# Designing a nanobody against a fibronectin type-III domain

The face of a beta sheet poses an awkward chemical problem, because aromatic rings lie beside polar groups on a fairly flat surface. A binder must cover nonpolar atoms while compensating the polar ones for any water it displaces. Here such a surface, with its adjoining loops, belonged to a fibronectin type-III domain-containing protein from Xiphophorus maculatus. Every structure and every verdict on binding came from computation, and none was measured.

Target sequence: GVKQVVTNLSVFNVTTSSLFVYWTKPKGNSSFYRVHWKGGRINDQINVSETSLTISNLTAGEQYTITVSAVAADKLTEGKSETVVIYTSK

Starting nanobody: QVQLQESGGGLVQPGGSLRLSCAASGSSIEDHVAGWYRQAPGKQREPVAISVSEDILRYAEPVKGRFTISRDNAQNKVYLQMNSLKPEDTAVYYCWLRDGETGEESWGQGTQVTVSS

In silico complex, binder last:
């Protein structure tokens, strides 16, 4: 099947404890997206069906690396991820 | 290449309302993220509202509850309804699109909104 590639990973509404990420749906059928974020002691992930996510409960003034990948309809094939690095507000 | 033209700006008293309109040509907006940004004198351009899809809308905190972004994919237009306007909303407002496939951004030339007593 077609390789699922997330593009245009973007961030909106960065606060001291939260941020909104969104991205472009890849061509082909995706089952869900895997969103991972890591910064300080936080290293979490979640699967979502939409092309966006509000990430909450973050530490203020901390650098986060946020990675999103699409998981294909077979639920086994994971496409190339896209990453952004962002600081929460102080 | 998508071309964007804003309209609907003007002078309004505090507490008033305006509706901005953005007409797109050259390509359909259906597969674009659409948004509005603004720039006040001496300040950096800042996001106001985005429409990731018809159902996924987000607003900058200063405008939440007062502004509403919407779109009409059939008419190829994006709107910003601005209610309860404040002097701090005074800025040039820009329509913005980002192509969902290529990531190419398009900007309008802007429309002035002035809120003064």
């Amino acid at each position: 099947g077609v390789k699922q590639v997330v593009t245009n990973l973007s961030v909106f509404n960065v606060t001291t404890s939260s941020l909104f990420v969104y991205w472009t749906k890849p061509k082909g059928n995706s089952s869900f997206y895997r969103v991972h974020w890591k910064g300080g002691r936080i290293n979490d992930q979640i699967n979502v069906s939409e092309t966006s996510l509000t990430i909450s409960n973050l530490t203020a003034g901390e650098q986060y690396t946020i990675t999103v990948s699409a998981v294909a309809a077979d639920k086994l094939t994971e496409g190339k991820s896209e990453t952004v690095v962002i600081y929460t507000s102080k | 290449q998508v071309q964007l033209q804003e309209s609907g700006g003007g002078l309004v008293q505090p507490g008033g309302s305006l509706r901005l309109s953005c007409a797109a040509s050259g390509s359909s907006i259906e597969d674009h993220v659409a948004g509005w940004y603004r720039q006040a004198p001496g300040k950096q351009r800042e996001p106001v509202a985005i429409s990731v899809s018809e159902d996924i809308l987000r607003y900058a905190e200063p405008v939440k509850g007062r502004f509403t972004i919407s779109r009409d994919n059939a008419q190829n237009k994006v709107y910003l309804q601005m209610n309860s306007l404040k002097p701090e909303d005074t800025a040039v407002y820009y329509c913005w699109l980002r192509d969902g496939e290529t990531g190419e951004e398009s900007w309008g030339q802007g429309t002035q909104v002035t809120v003064s007593s």

Residues are numbered sequentially along each chain, not by an antibody scheme. All replacements were in the binder, whose three variable loops are CDR1, CDR2 and CDR3. Initially, binder V33, P47, I50, V52 and R58 together covered target F12, F20 and Y22, while binder Y59, R98 and G100 supplied hydrogen bonds.

Mutant 1. Relative to the starting design, H to Y at position 32 with G to E at position 100 weakened the predicted association. In CDR1, H32 had made no steady contact, whereas the backbone of G100 in CDR3 had hydrogen-bonded to target N8 and T24. The mutant could not be placed reliably on the target. Glycine allows unusual backbone angles, so losing it may have disturbed the loop.

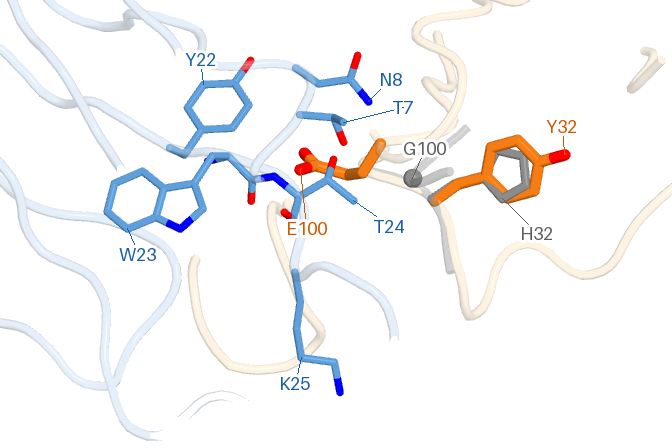
Positions 100 (G to E) and 32 (H to Y) are overlaid on the earlier pose near target N8, Y22 and T24, with old side chains gray, new ones orange and target residues blue. Each close-up shows one of several predicted models, with close polar atoms joined by dashes; some don't hold up in repeat predictions, and the text doesn't count them.

Mutant 2. W to L at position 96 with G to E at position 100 seemed to hurt predicted binding. W96 in CDR3 had only grazed target Y22, and again no trustworthy pose emerged. Suspicion fell on the shared loss of G100, although neither mutant isolated it.

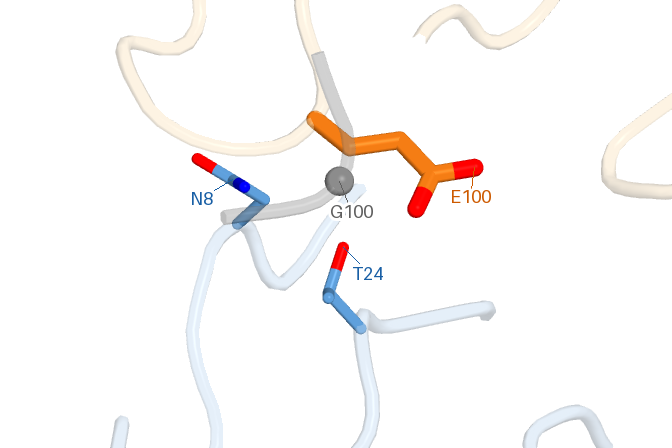
G to E at position 100 is shown with target N8 and T24.

Mutant 3. With Y to D at position 59, predicted affinity went up, making this the best design so far. This CDR2 residue hydrogen-bonded to target N13 through its backbone both before and after. The new contacts came from nearby binder E61, which gained a backbone hydrogen bond to target N13 and packing against target T15. The smaller side chain may have let this stretch settle closer.

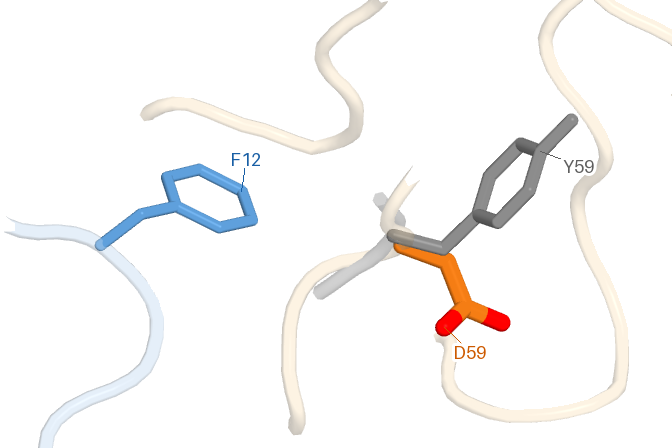
Y to D at position 59 is shown beside target F12.

Mutant 4. Next to the best design so far, the mutant with G to E at position 100 and E to D at position 104 was predicted to bind far worse. E104 in CDR3 had lacked a steady contact, while G100 had still bonded to target N8 and T24. Without a dependable new pose, the loss could not be traced to particular contacts.

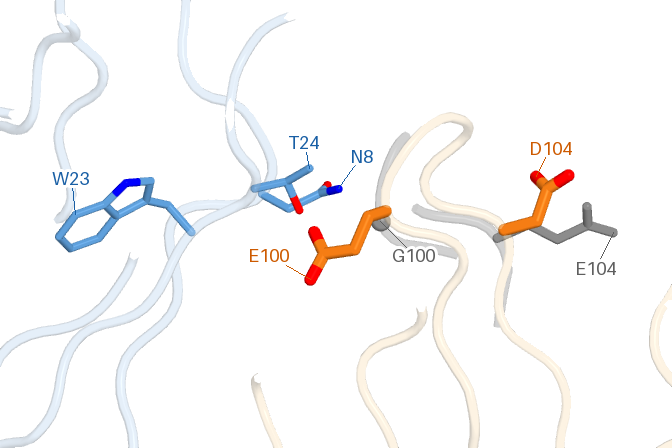
Positions 100 (G to E) and 104 (E to D) are overlaid on the earlier pose beside target N8, W23 and T24.

Mutant 5. R to V at position 98 with G to E at position 100 strengthened the predicted association, and both were kept. R98 had hydrogen-bonded to target N8 and S10. Those bonds and the glycine's disappeared, leaving V98 brushing target Y22 and T24, and E100 brushing target K25. The pose shifted, giving up some contacts but bringing binder P47 onto target S10 and pairing the backbones of binder D59 and target N13. Removing the arginine plausibly allowed an arrangement that accommodated the glutamate.

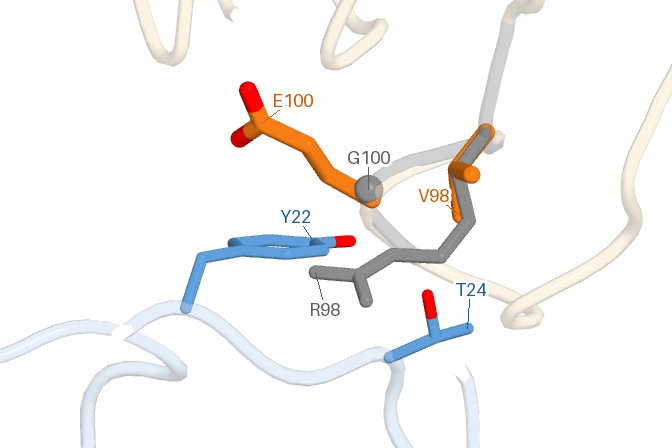
Positions 98 (R to V) and 100 (G to E) appear near target Y22 and T24, with the old binder overlaid on the new pose.

Mutant 6. I to M at position 50 with D to T at position 59 appeared to hurt modelled binding badly. In CDR2, M50 still lay against target F12 and Y22, and T59 kept the backbone bonds to target N13. Binder Y37 gained hydrogen bonds, but binder V33 lost its packing with target Y22, as did binder V52 and I56 with target F20. Poorer coverage of those rings probably outweighed the gain.

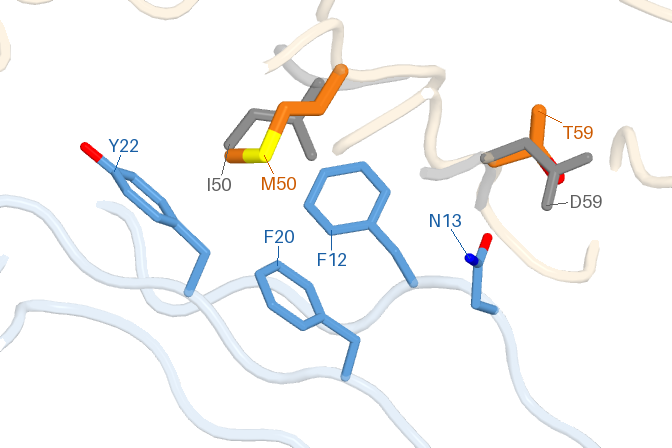
Positions 50 (I to M) and 59 (D to T) are shown with target F12, N13, F20 and Y22.

Mutant 7. With V to I at position 33 and L to F at position 57, predicted affinity fell sharply. In CDR1, I33 rested against target Y22 as valine had. In CDR2, F57 lost the leucine's faint touch on target N13. These small contact changes did not explain so large a drop.

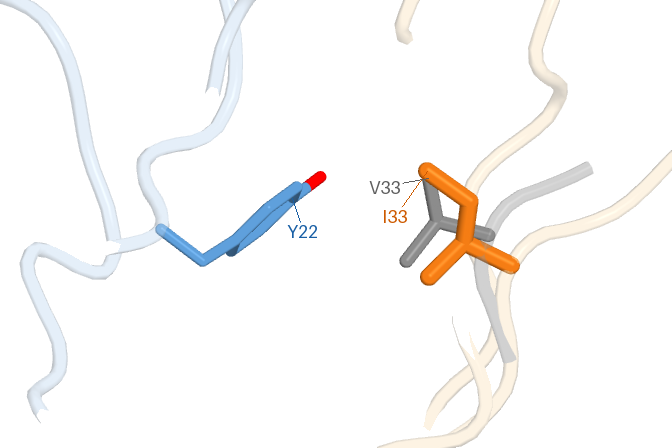
V to I at position 33 is shown beside target Y22.

Mutant 8. The mutant with I to D at position 56 and E to D at position 104 was predicted to bind better, and became the best design so far. In CDR2, D56 gave up the isoleucine's packing against target F20. D104 preserved a salt bridge, a pairing of opposite charges, that E104 had by now formed with target K27. Binder E105 lost its bond to target N8, but framework Y37 gained hydrogen bonds to target N8 and S10, perhaps a favorable exchange.

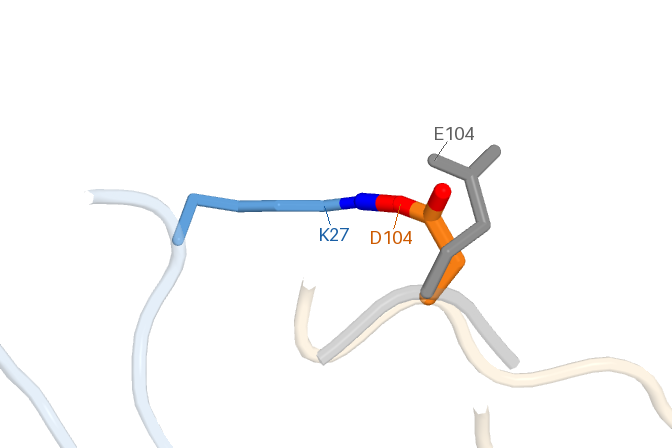
E to D at position 104 is shown with target K27.

Mutant 9. Relative to the best design so far, D to N at position 59 with E to W at position 101 weakened the computed association. N59 retained the backbone bonds to target N13. In CDR3, the backbone of E101 had bonded to target K25, which W101 merely skimmed, and binder E105 lost a bond to target T7. The bulky ring may have displaced the loop, though the two replacements were not separated.

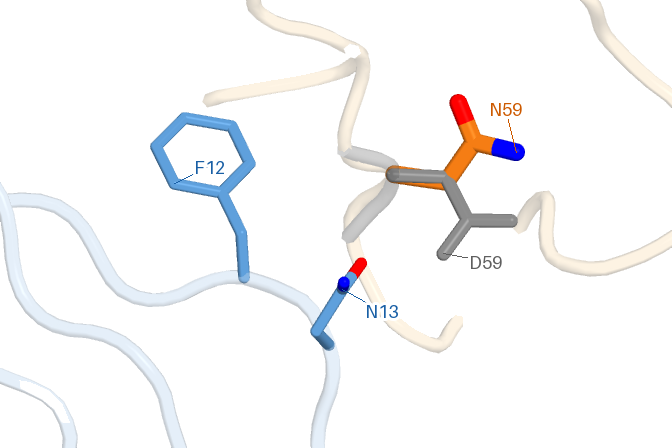
D to N at position 59 is shown with target F12 and N13.

Mutant 10. I to A at position 50 with G to V at position 103 looked very damaging to predicted binding. I50 had spanned target F12 and Y22, while G103 in CDR3 had lightly touched target T24, K25 and K27. No reliable pose remained. Either a cavity over the rings or crowding at the loop could have been responsible.

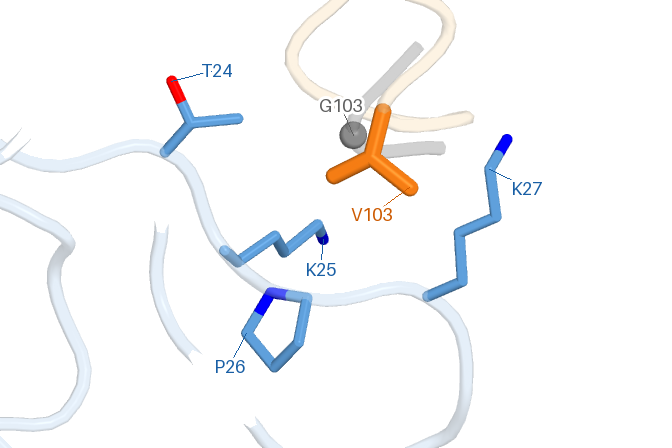
G to V at position 103 is shown with target T24, K25, P26 and K27.

Mutant 11. With D to Y at position 59, predicted affinity stayed about level, so D59 remained. Restoring tyrosine preserved the backbone bonds to target N13, although binder E61 lost its packing against target V14. The earlier advantage of aspartate apparently depended on the surrounding sequence and pose.

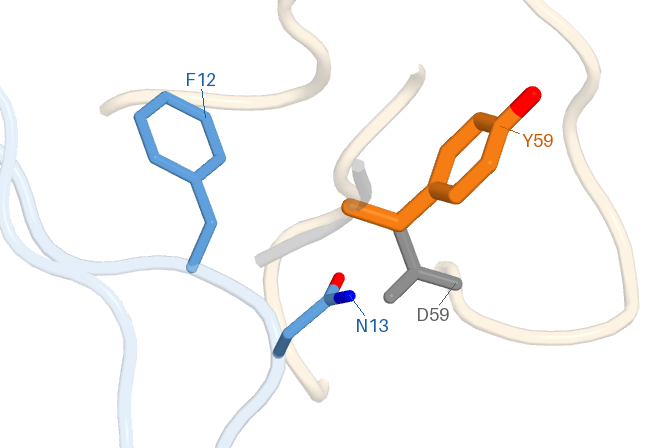
D to Y at position 59 is shown with target F12 and N13.

Mutant 12. Next to the best design so far, the mutant with V to I at position 52 was expected to bind about equally well, and was not kept. V52 in CDR2 had contacted target F20, and the longer isoleucine reached target Y22 too. There seemed to be room for another carbon, but little reward for it.

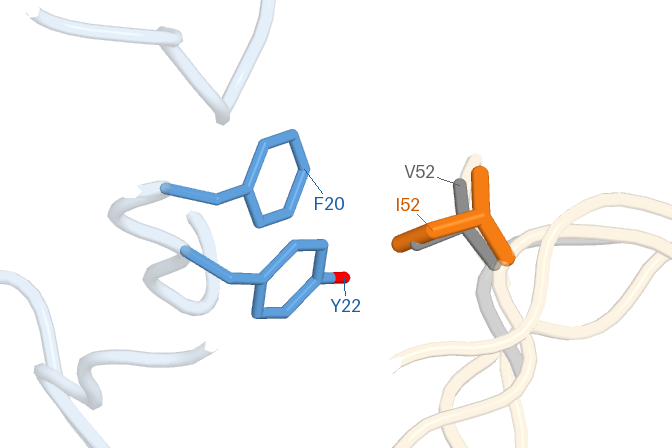
V to I at position 52 is shown with target F20 and Y22.

Mutant 13. R to V at position 58 with E to S at position 105 greatly weakened the predicted association. R58 in CDR2 had lain across target F12, N13 and F20, and valine no longer reached the last of these. E105 in CDR3 had hydrogen-bonded to target T7 and T24, whereas serine only grazed target N8. Binder Y37 also lost hold of target N8. Both positions may have needed their longer side chains.

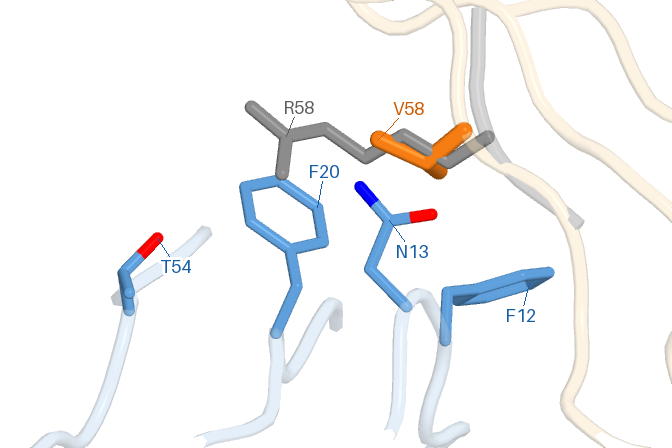
R to V at position 58 is shown with target F12, N13, F20 and T54.

Mutant 14. H to Y at position 32 with W to L at position 96 seemed to help predicted binding, and both were carried forward. Neither residue at position 32 made a steady contact. W96 had by now packed against target N8 and Y22, while L96 scarcely reached the former, so the contacts did not explain the gain. Both replacements had earlier fared poorly alongside E100 while R98 was present, a reminder that a losing pair need not condemn each member.

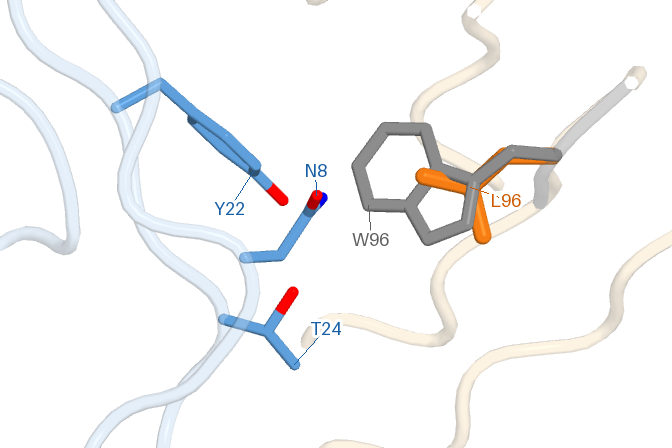
W to L at position 96 is shown with target N8, Y22 and T24.

Mutant 15. With V to W at position 33 and E to D at position 100, computed affinity dropped steeply. W33 reached target F20 as well as Y22, but binder V52 lost target F20 and binder Y37 lost target N8. E100 had by this stage formed hydrogen bonds to target Y22 and T51, whereas D100 only brushed target K25. An oversized ring and a shortened acid were both plausible causes.

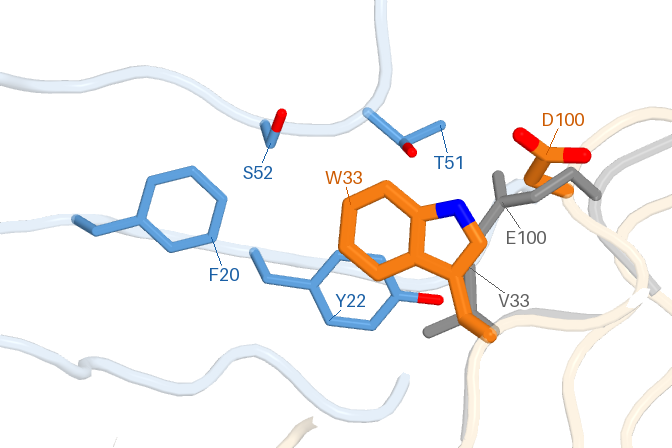
Positions 33 (V to W) and 100 (E to D) are shown with target F20, Y22, T51 and S52.

Mutant 16. Next to the best design so far, the mutant with G to W at position 103 was predicted to bind far worse. Glycine had barely met the target loop, whereas tryptophan pressed against target K25 and T51. Meanwhile, binder Y37 lost target N8 and binder V98 lost target T24. This single replacement suggested that added bulk here pushed other parts of the interface apart.

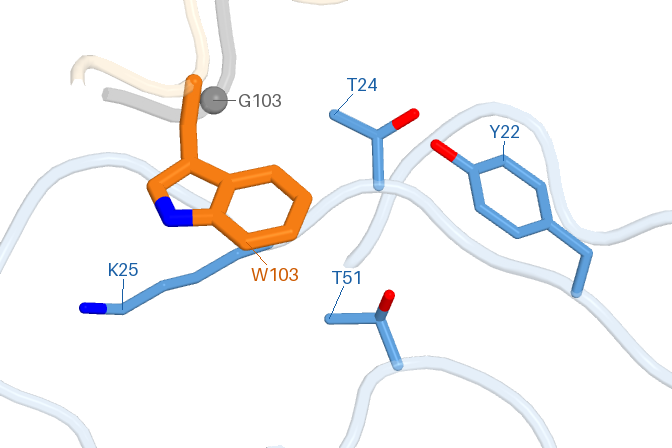
G to W at position 103 is shown with target Y22, T24, K25 and T51.

Mutant 17. E to F at position 105 weakened the modelled association. The glutamate's hydrogen bonds to target T7 and T24 gave way to glancing contacts, and binder Y37 again lost target N8. A phenyl ring cannot replace a carboxylate as a hydrogen-bond acceptor, which probably made it a poor partner for these threonines.

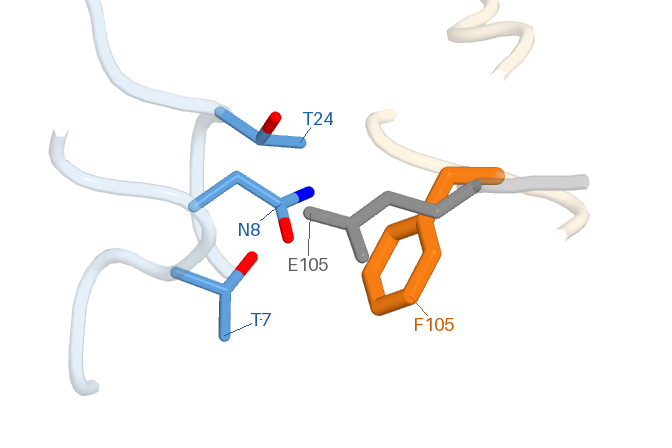
E to F at position 105 is shown with target T7, N8 and T24.

Mutant 18. V to S at position 33 with G to A at position 103 appeared to hurt predicted binding severely. The small, polar S33 retained little of the valine's contact with target Y22. A103 packed against target K25, but hydrogen bonds from binder Y37 to target N8 and from binder E100 to target T51 disappeared. Lost ring coverage, crowding by even one methyl group, or both could have accounted for this.

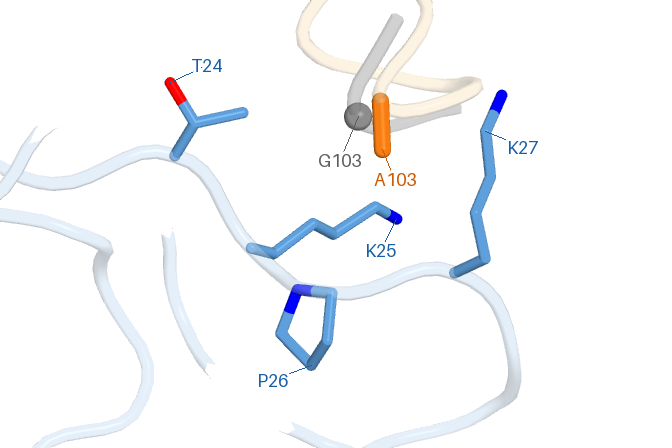
G to A at position 103 is shown with target T24, K25, P26 and K27.

The best design overall was mutant 14, with a confidently modelled interface and far better predicted binding than the start. It carried H to Y at position 32, I to D at 56, Y to D at 59, W to L at 96, R to V at 98, G to E at 100 and E to D at 104.

Final nanobody: QVQLQESGGGLVQPGGSLRLSCAASGSSIEDYVAGWYRQAPGKQREPVAISVSEDDLRDAEPVKGRFTISRDNAQNKVYLQMNSLKPEDTAVYYCLLVDEETGDESWGQGTQVTVSS

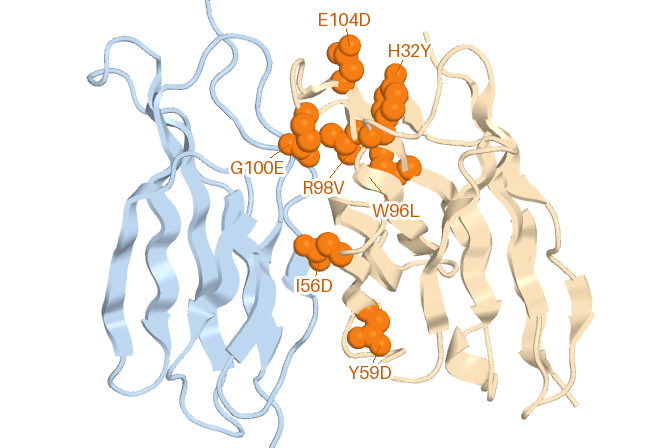
The whole final complex shows the target in pale blue and the binder in pale orange, with side chains that differ from the start as orange spheres.

The predictions favored covering target F12, F20 and Y22 with moderately sized nonpolar side chains at binder positions 33, 47, 50 and 52, together with the long R58. Around this patch they favored polar partners: binder Y37 for target N8 and S10, E100 for target Y22 and T51, D104 for target K27, and E105 for target T7 and T24. Binder E100 was favored only in the company of V98. Position 59 held target N13 through its backbone and, in the later pose, accepted aspartate or tyrosine.

The predictions argued against anything larger than glycine at position 103 and against removing the acid at 105. Replacements at 33, 50 and 58 also fared badly, though only ever tested in pairs. Across the site, an extra local contact was generally disfavored when it came at the expense of established packing and hydrogen bonds.